# Mutating a minibinder against a DinB-like protein

A phenylalanine near the end of the target chain marked one edge of the binding site, which ran along a hydrophobic helix face to a cluster of histidines. The target was a DinB-like domain-containing protein from Capnocytophaga, and the binder a 67-residue minibinder. Every structure and every gain or loss described here was computed rather than measured.

Target: MTEQVFALHVATRNNLLTYLENVSPEQLAQIPTGFHNNIWWNIAHCVAQQQILCYKLSGLNFVVPETFVDTYKKGTYPDGHIPTAEEIQELRSLLISTQKQLQADYERGVFTNFTPYTTSYGYALTCIEDAIHFNNTHEGMHLGVVIALNYFAK

Starting binder: QEIDNLDDFWDYLKSYSDAKEQGLESIEVQGKTYTVEELLKLTSDFFKKHMDQDSDEALASMAKLFQ

A model of the two together, with the target as the first chain:
């Protein structure tokens, strides 16, 4: 697996960080009328779902709190809570650290088993490399949703 | 009328945002005049259909736009 797949992940995470840092807490939390989530949820969801795709499907413990994953994983939605400065700093740190940890764990050979999973996108995950590739597509899609939500909000 | 591709979605959504920020009631997009309400409806309908759902279902829905 080339360094370029991880460089792409870094680029996506840096774009998500730009929104997290430059959008007000109120706008991060805004759920436009008739919509299901907000900018904050989409950014946090990228962290939570990366943990599921790469660590849970590999039979490993998350490297973030399990409660964080339970709050933001597939099938969840925000309750309108406006994030505090502490929560924003924590998510900012997790966006950076979970990318770095995934790359380091892959390079150390941590991922030795994988539970096959078929996405509704039509891409089957059979190994950690498949999950890392799909995660880039998945986070890229959520970045597009964040961009759209930012246009709707204001 | 509905939006059926991503390029039009972004164009209409940027136009909606611009018109709203300028306090306009309508704006020309791709040679046609739309009200802010029409742009909001068109873009919201696209977003709800293709983007406001579970991640892999959203990807699958957007992929079908090229069919």

Initially, binder helices 1 and 2 flanked target Phe152, and helix 3 began at target His45, His138 and His142. Each trial mutated the best binder so far, called the parent.

## Helix 1 and the histidine cluster

In trial 1, W10F and S55G likely made the binder tighter and were kept. In helix 1, Phe10 covered target Ile147 and Ala148 as tryptophan had. At the start of helix 3, Ser55 had hydrogen-bonded to all three histidines, whereas Gly55 bonded only to target His142, through its backbone. Binder Asp54 gained a bond to target His45, suggesting that glycine left it room, although neither mutation was tested alone.

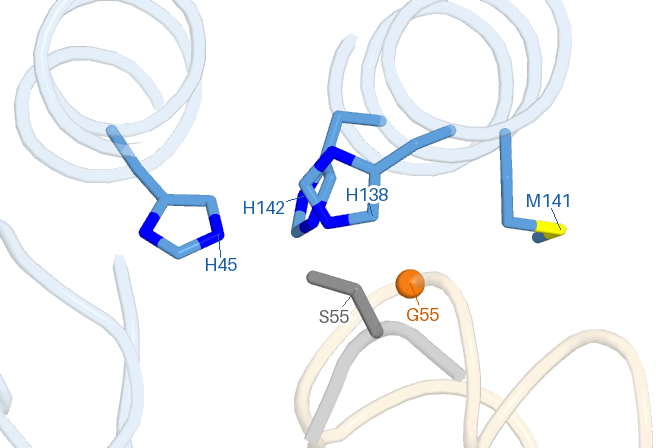
S55G beside target His45, His138, Met141 and His142, with the old residue gray, the new orange and the target blue. Here and below, any dashes link polar atoms that lie close in one sampled model; a bond that most other predictions lack is treated as absent in the text.

When Y16W and Q53K were introduced in trial 2, predicted binding improved, and both were retained. Tyr16 in helix 1 had made no steady contact, but the larger Trp16 reached target Phe152, plausibly adding aromatic packing. Loop residue 53 only grazed target Asn37 and His142 before and after. Binder Asp54 traded its histidine bonds for one to the backbone of target Gly75.

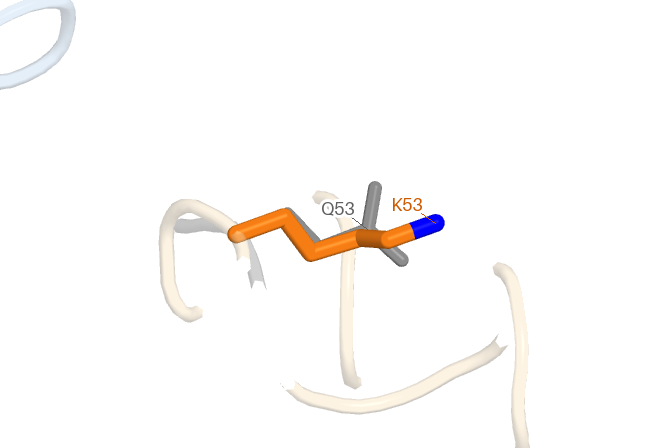
Q53K, with no target residue near enough to be drawn.

## Helices 2 and 3

With S44L and F47V in trial 3, the predicted hold on the target loosened greatly, and no reliable complex emerged. In helix 2, Ser44 had touched target Phe35, while Phe47 had spanned Phe35, Val145, Ala148, Leu149 and Phe152. Valine was probably too small to fill that hydrophobic surface.

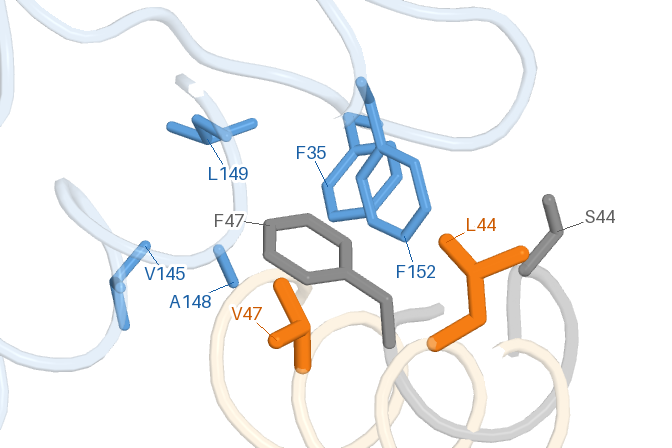
F47V and S44L with target Phe35, Val145, Ala148, Leu149 and Phe152.

The S44D, E57D and L59F variant of trial 4 was a much weaker predicted binder than the parent, with no dependable placement. Asp44 would have put a charge beside target Phe35. In helix 3, Asp57 shortened a side chain that had skimmed target Lys74 and Ser120, and Phe59 enlarged one resting on Tyr121, Thr137 and Met141. Their effects could not be separated.

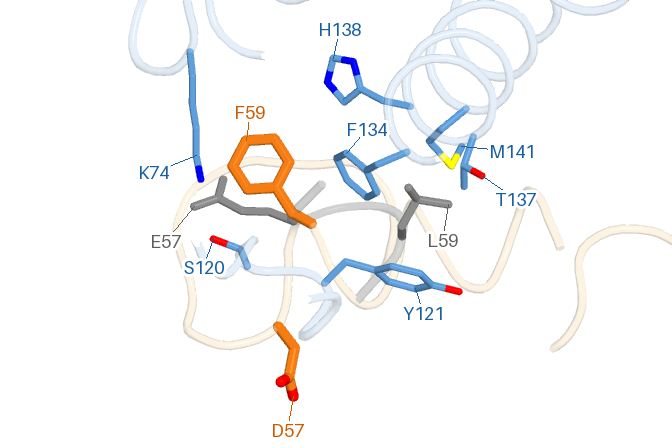
L59F and E57D, laid onto the parent's pose, near target Lys74, Ser120, Tyr121 and Met141.

In trial 5, the Y12F, G55S and L59F variant was predicted to bind less favorably than the parent. Residue 12 in helix 1 made no steady contact in either form. Ser55 regained bonds to target His45 and His138 but lost the backbone bond to His142, and Phe59 added contacts with Phe134 and His138. Binder Lys20 lost its bond to the backbone of target Lys154. Extra contacts at the mutated positions thus brought no net benefit.

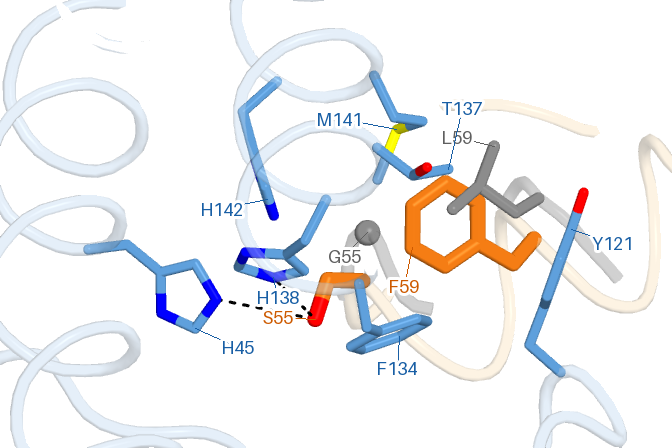
L59F and G55S among target His45, Tyr121, Phe134, His138 and His142.

In trial 6, Q22K, K48T and F66D likely tightened binding, and all three entered the parent. Thr48 in helix 2 lay against target Phe35, as lysine had. Residues 22, in helix 1, and 66, in the tail, made no steady contact before or after. Binder Asp54 returned from target Gly75 to His45 and His138, suitable partners for a carboxylate, which may have contributed.

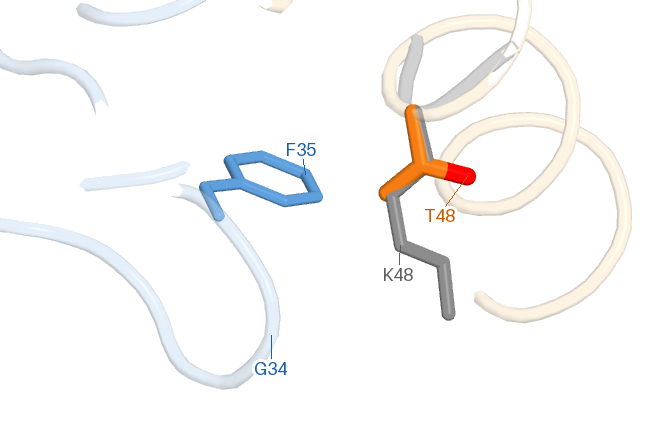
K48T beside target Gly34 and Phe35.

When G55P, L59A and M62K were placed in helix 3 in trial 7, predicted binding weakened sharply, leaving no credible pose. Proline lacks the backbone NH with which Gly55 may have bonded to target His142. Alanine offered less surface than leucine to target Tyr121 and Met141, and Lys62 brought a charge near Met141, which methionine had brushed.

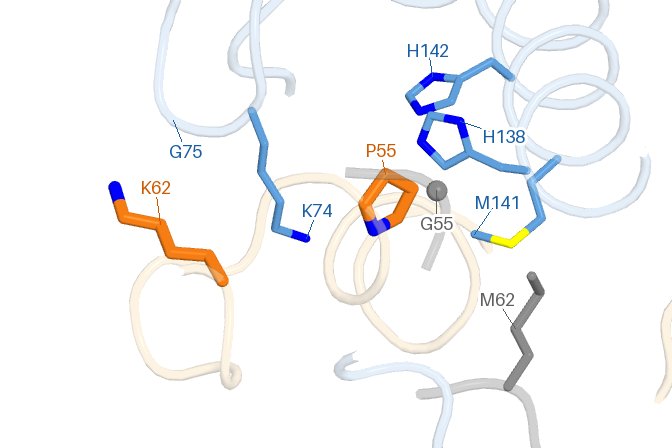
G55P and M62K near target His138, Met141 and His142.

With L59W and A63P in trial 8, the modelled grip became far looser, and the binder shifted. Trp59 met target Lys74 instead of Tyr121, Thr137 and Met141, while Pro63 lost alanine's slight contact with Tyr121. Binder Asp54 lost both histidine bonds. The bulky ring, a proline-distorted helix 3, or both may have displaced the binder.

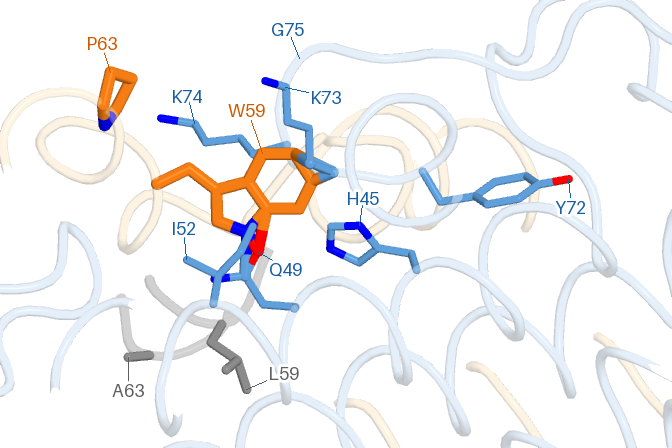
L59W and A63P, with the parent laid onto the new pose, near target His45, Tyr72, Lys73 and Lys74.

## The aromatic residues and neighboring loops

The L13P and T48K variant of trial 9 was a far weaker predicted binder and could not be placed reliably. Leu13 had rested on target Ala148, Tyr151 and Phe152. Earlier parents had accommodated Lys48 beside target Phe35, so proline, which could disrupt both this packing and helix 1, was the likelier cause.

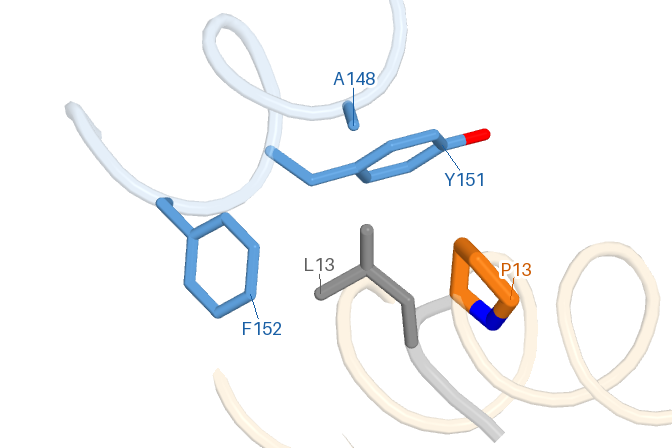
L13P, laid onto the parent's pose, with target Ala148, Tyr151 and Phe152.

In trial 10, the L13E, D52G and D54Q variant was computed to bind much less favorably, without a convincing pose. Glu13 put a charge where leucine had met a hydrophobic patch. In the binder loop, Gly52 removed a side chain from a hydrogen-bond network with target His36 and Asn37, and Gln54 removed the charge facing His45 and His138. Any of these could have mattered.

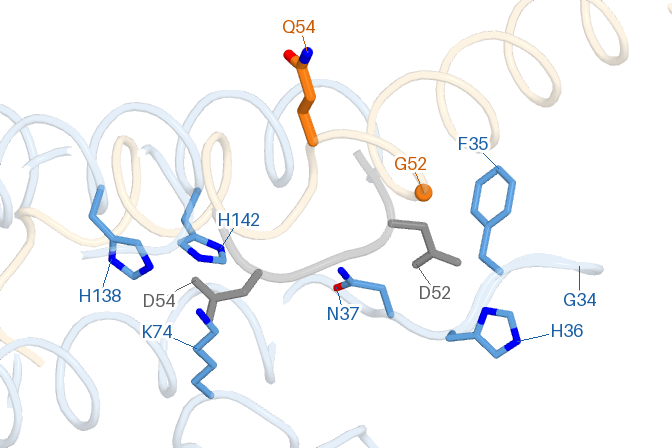
D52G and D54Q, laid onto the parent's pose, near target His36, Asn37, Lys74 and His138.

In trial 11, T48R and D52E likely made the binder far looser than the parent. Yet Arg48 still touched target Phe35, and Glu52 kept aspartate's packing and its bonds to His36 and Asn37. The contacts did not explain the loss.

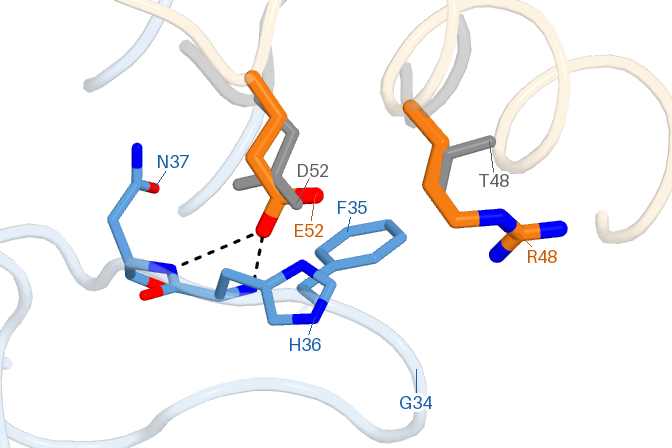
D52E and T48R beside target Gly34, Phe35, His36 and Asn37.

When A60I and A63R were introduced in trial 12, predicted binding fell steeply, and the arrangement became uncertain. In helix 3, Ala60 had rested on target Tyr121 and Ala63 had just reached it. Larger side chains may have prevented this close approach.

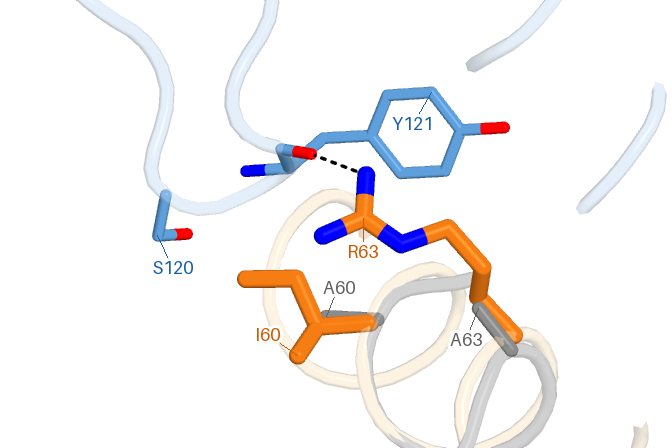
A60I and A63R near target Ser120 and Tyr121.

With D4T and Y12F in trial 13, the predicted hold tightened, and both were carried forward. Neither residue 4, in the N-terminal loop, nor residue 12 touched the target steadily before or after. Any benefit was presumably indirect, perhaps through the binder's own fold.

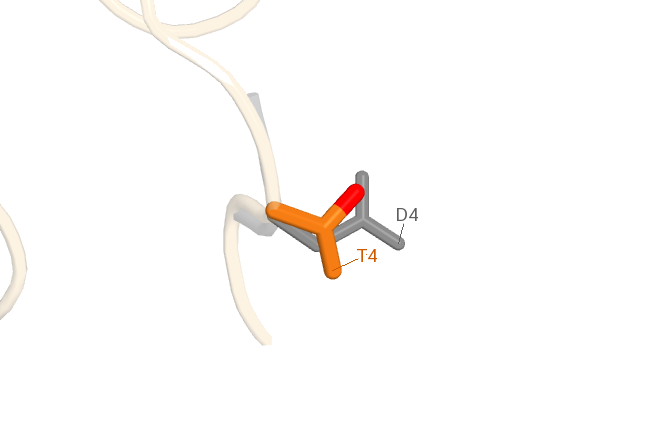
D4T, with no target residue close enough to be shown.

## The hydrophobic face and helix 3

The F9Y, L40A and E57K variant of trial 14 was a much weaker predicted binder, with no trustworthy pose. Phe9 in helix 1 and Leu40 in helix 2 had both contacted target Phe152; tyrosine added a polar hydroxyl there, and alanine removed bulk. Lys57 replaced a salt bridge to target Lys74 with likely repulsion.

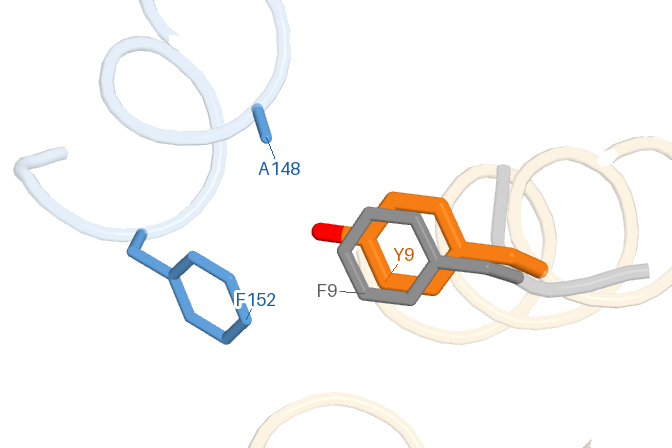
F9Y, laid onto the parent's pose, beside target Ala148 and Phe152.

In trial 15, the G55L and L59M variant was predicted to bind far less favorably and found no reliable position. Leucine may have crowded the histidines, where Gly55 had bonded to target His142. Met59 offered target Tyr121 and Met141 a more flexible partner than leucine, with unknown effect.

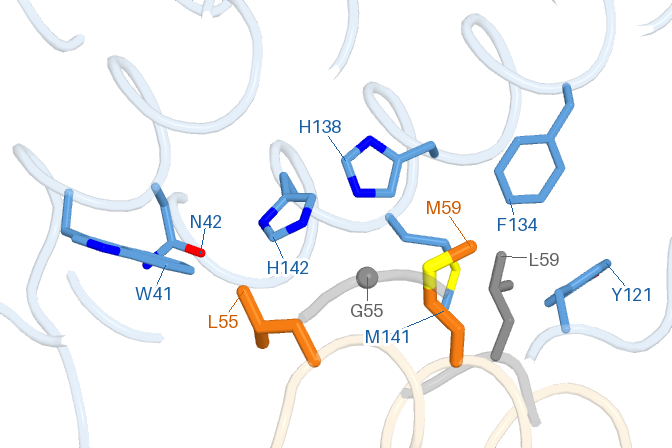
L59M and G55L among target Trp41, Tyr121, His138, Met141 and His142.

In trial 16, K14F and L59I likely made binding much looser. Phe14 in helix 1 contacted target Tyr151 as lysine had, and Ile59 kept Tyr121 and Met141 while adding Thr137. Binder Glu57 lost its salt bridge to target Lys74, but this hardly explained so large a decline.

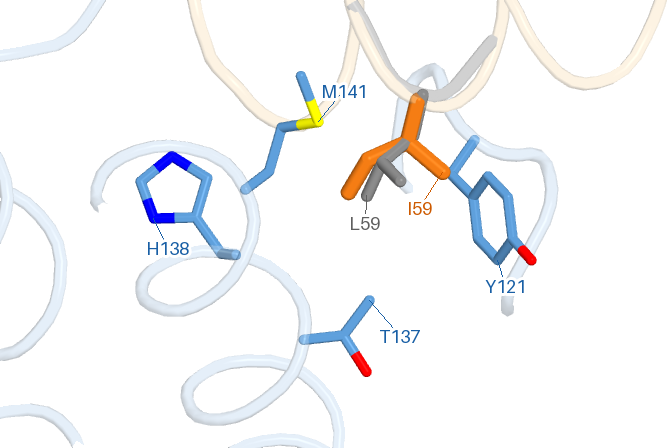
L59I with target Tyr121, Thr137, His138 and Met141.

When F47K and M51E were introduced into helix 2 in trial 17, predicted binding weakened greatly, with no credible complex. Both original side chains had covered target Val145, and Phe47 much of the surrounding patch. Burying charges there was probably costly.

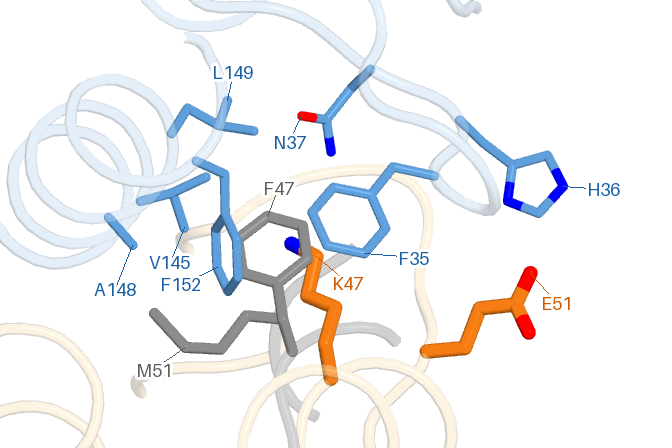
F47K and M51E, laid onto the parent's pose, near target Phe35, Val145, Leu149 and Phe152.

With F10L and G55P in trial 18, the predicted hold loosened markedly, and the pose was unresolved. Leucine replaced a ring that had lain across target Gly144, Ile147 and Ala148. Proline again threatened the backbone bond to target His142, though it was never tested alone.

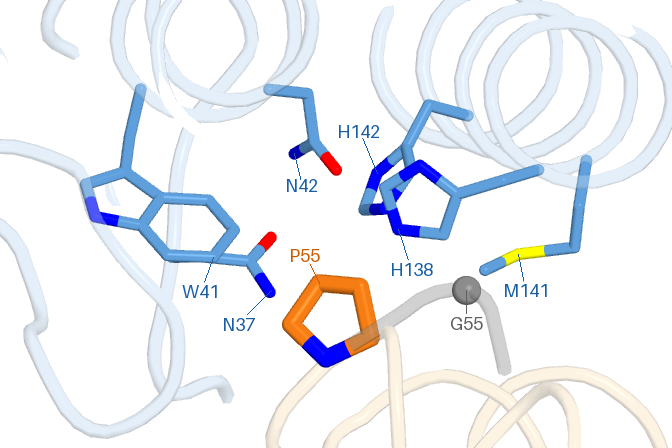
G55P near target Asn37, Trp41, His138 and His142.

## The interface as a whole

The best design came from trial 13 and carried D4T, W10F, Y12F, Y16W, Q22K, K48T, Q53K, S55G and F66D. It was predicted to bind far better than the starting binder, with a confidently modelled interface, although Trp16 no longer made steady contact.

Final binder: QEITNLDDFFDFLKSWSDAKEKGLESIEVQGKTYTVEELLKLTSDFFTKHMDKDGDEALASMAKLDQ

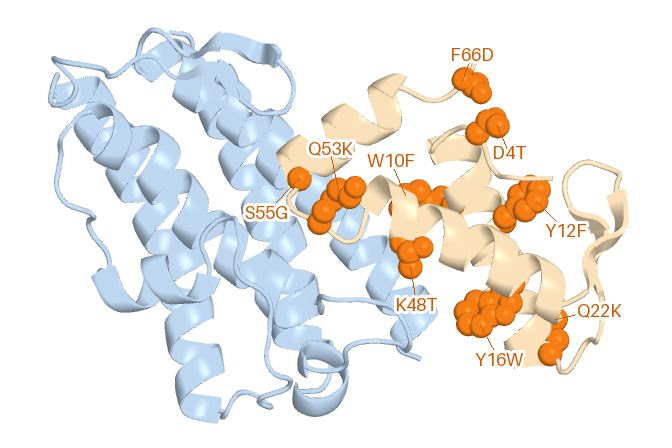
The final complex, with the target pale blue, the binder pale orange and changed side chains as orange spheres.

Because mutations came in groups, preferences at single positions remained inferences. The predictions favored hydrophobic binder residues over the target surface from Val145 to Phe152, notably Phe9, Phe10, Leu13, Leu40, Phe47 and Met51. At the polar part of the site, they favored Asp52 against target His36 and Asn37, Asp54 against His45 and His138, Gly55 against His142, and acidic residues 56 and 57 beside Lys74. Along binder helix 3, Leu59 suited target Tyr121 and Met141, with small alanines at 60 and 63.

The predictions disfavored variants that shrank or charged the hydrophobic contacts, put proline in the contacting helices, enlarged residues 55, 60 or 63, or replaced Asp52 or Leu59, even with similar side chains.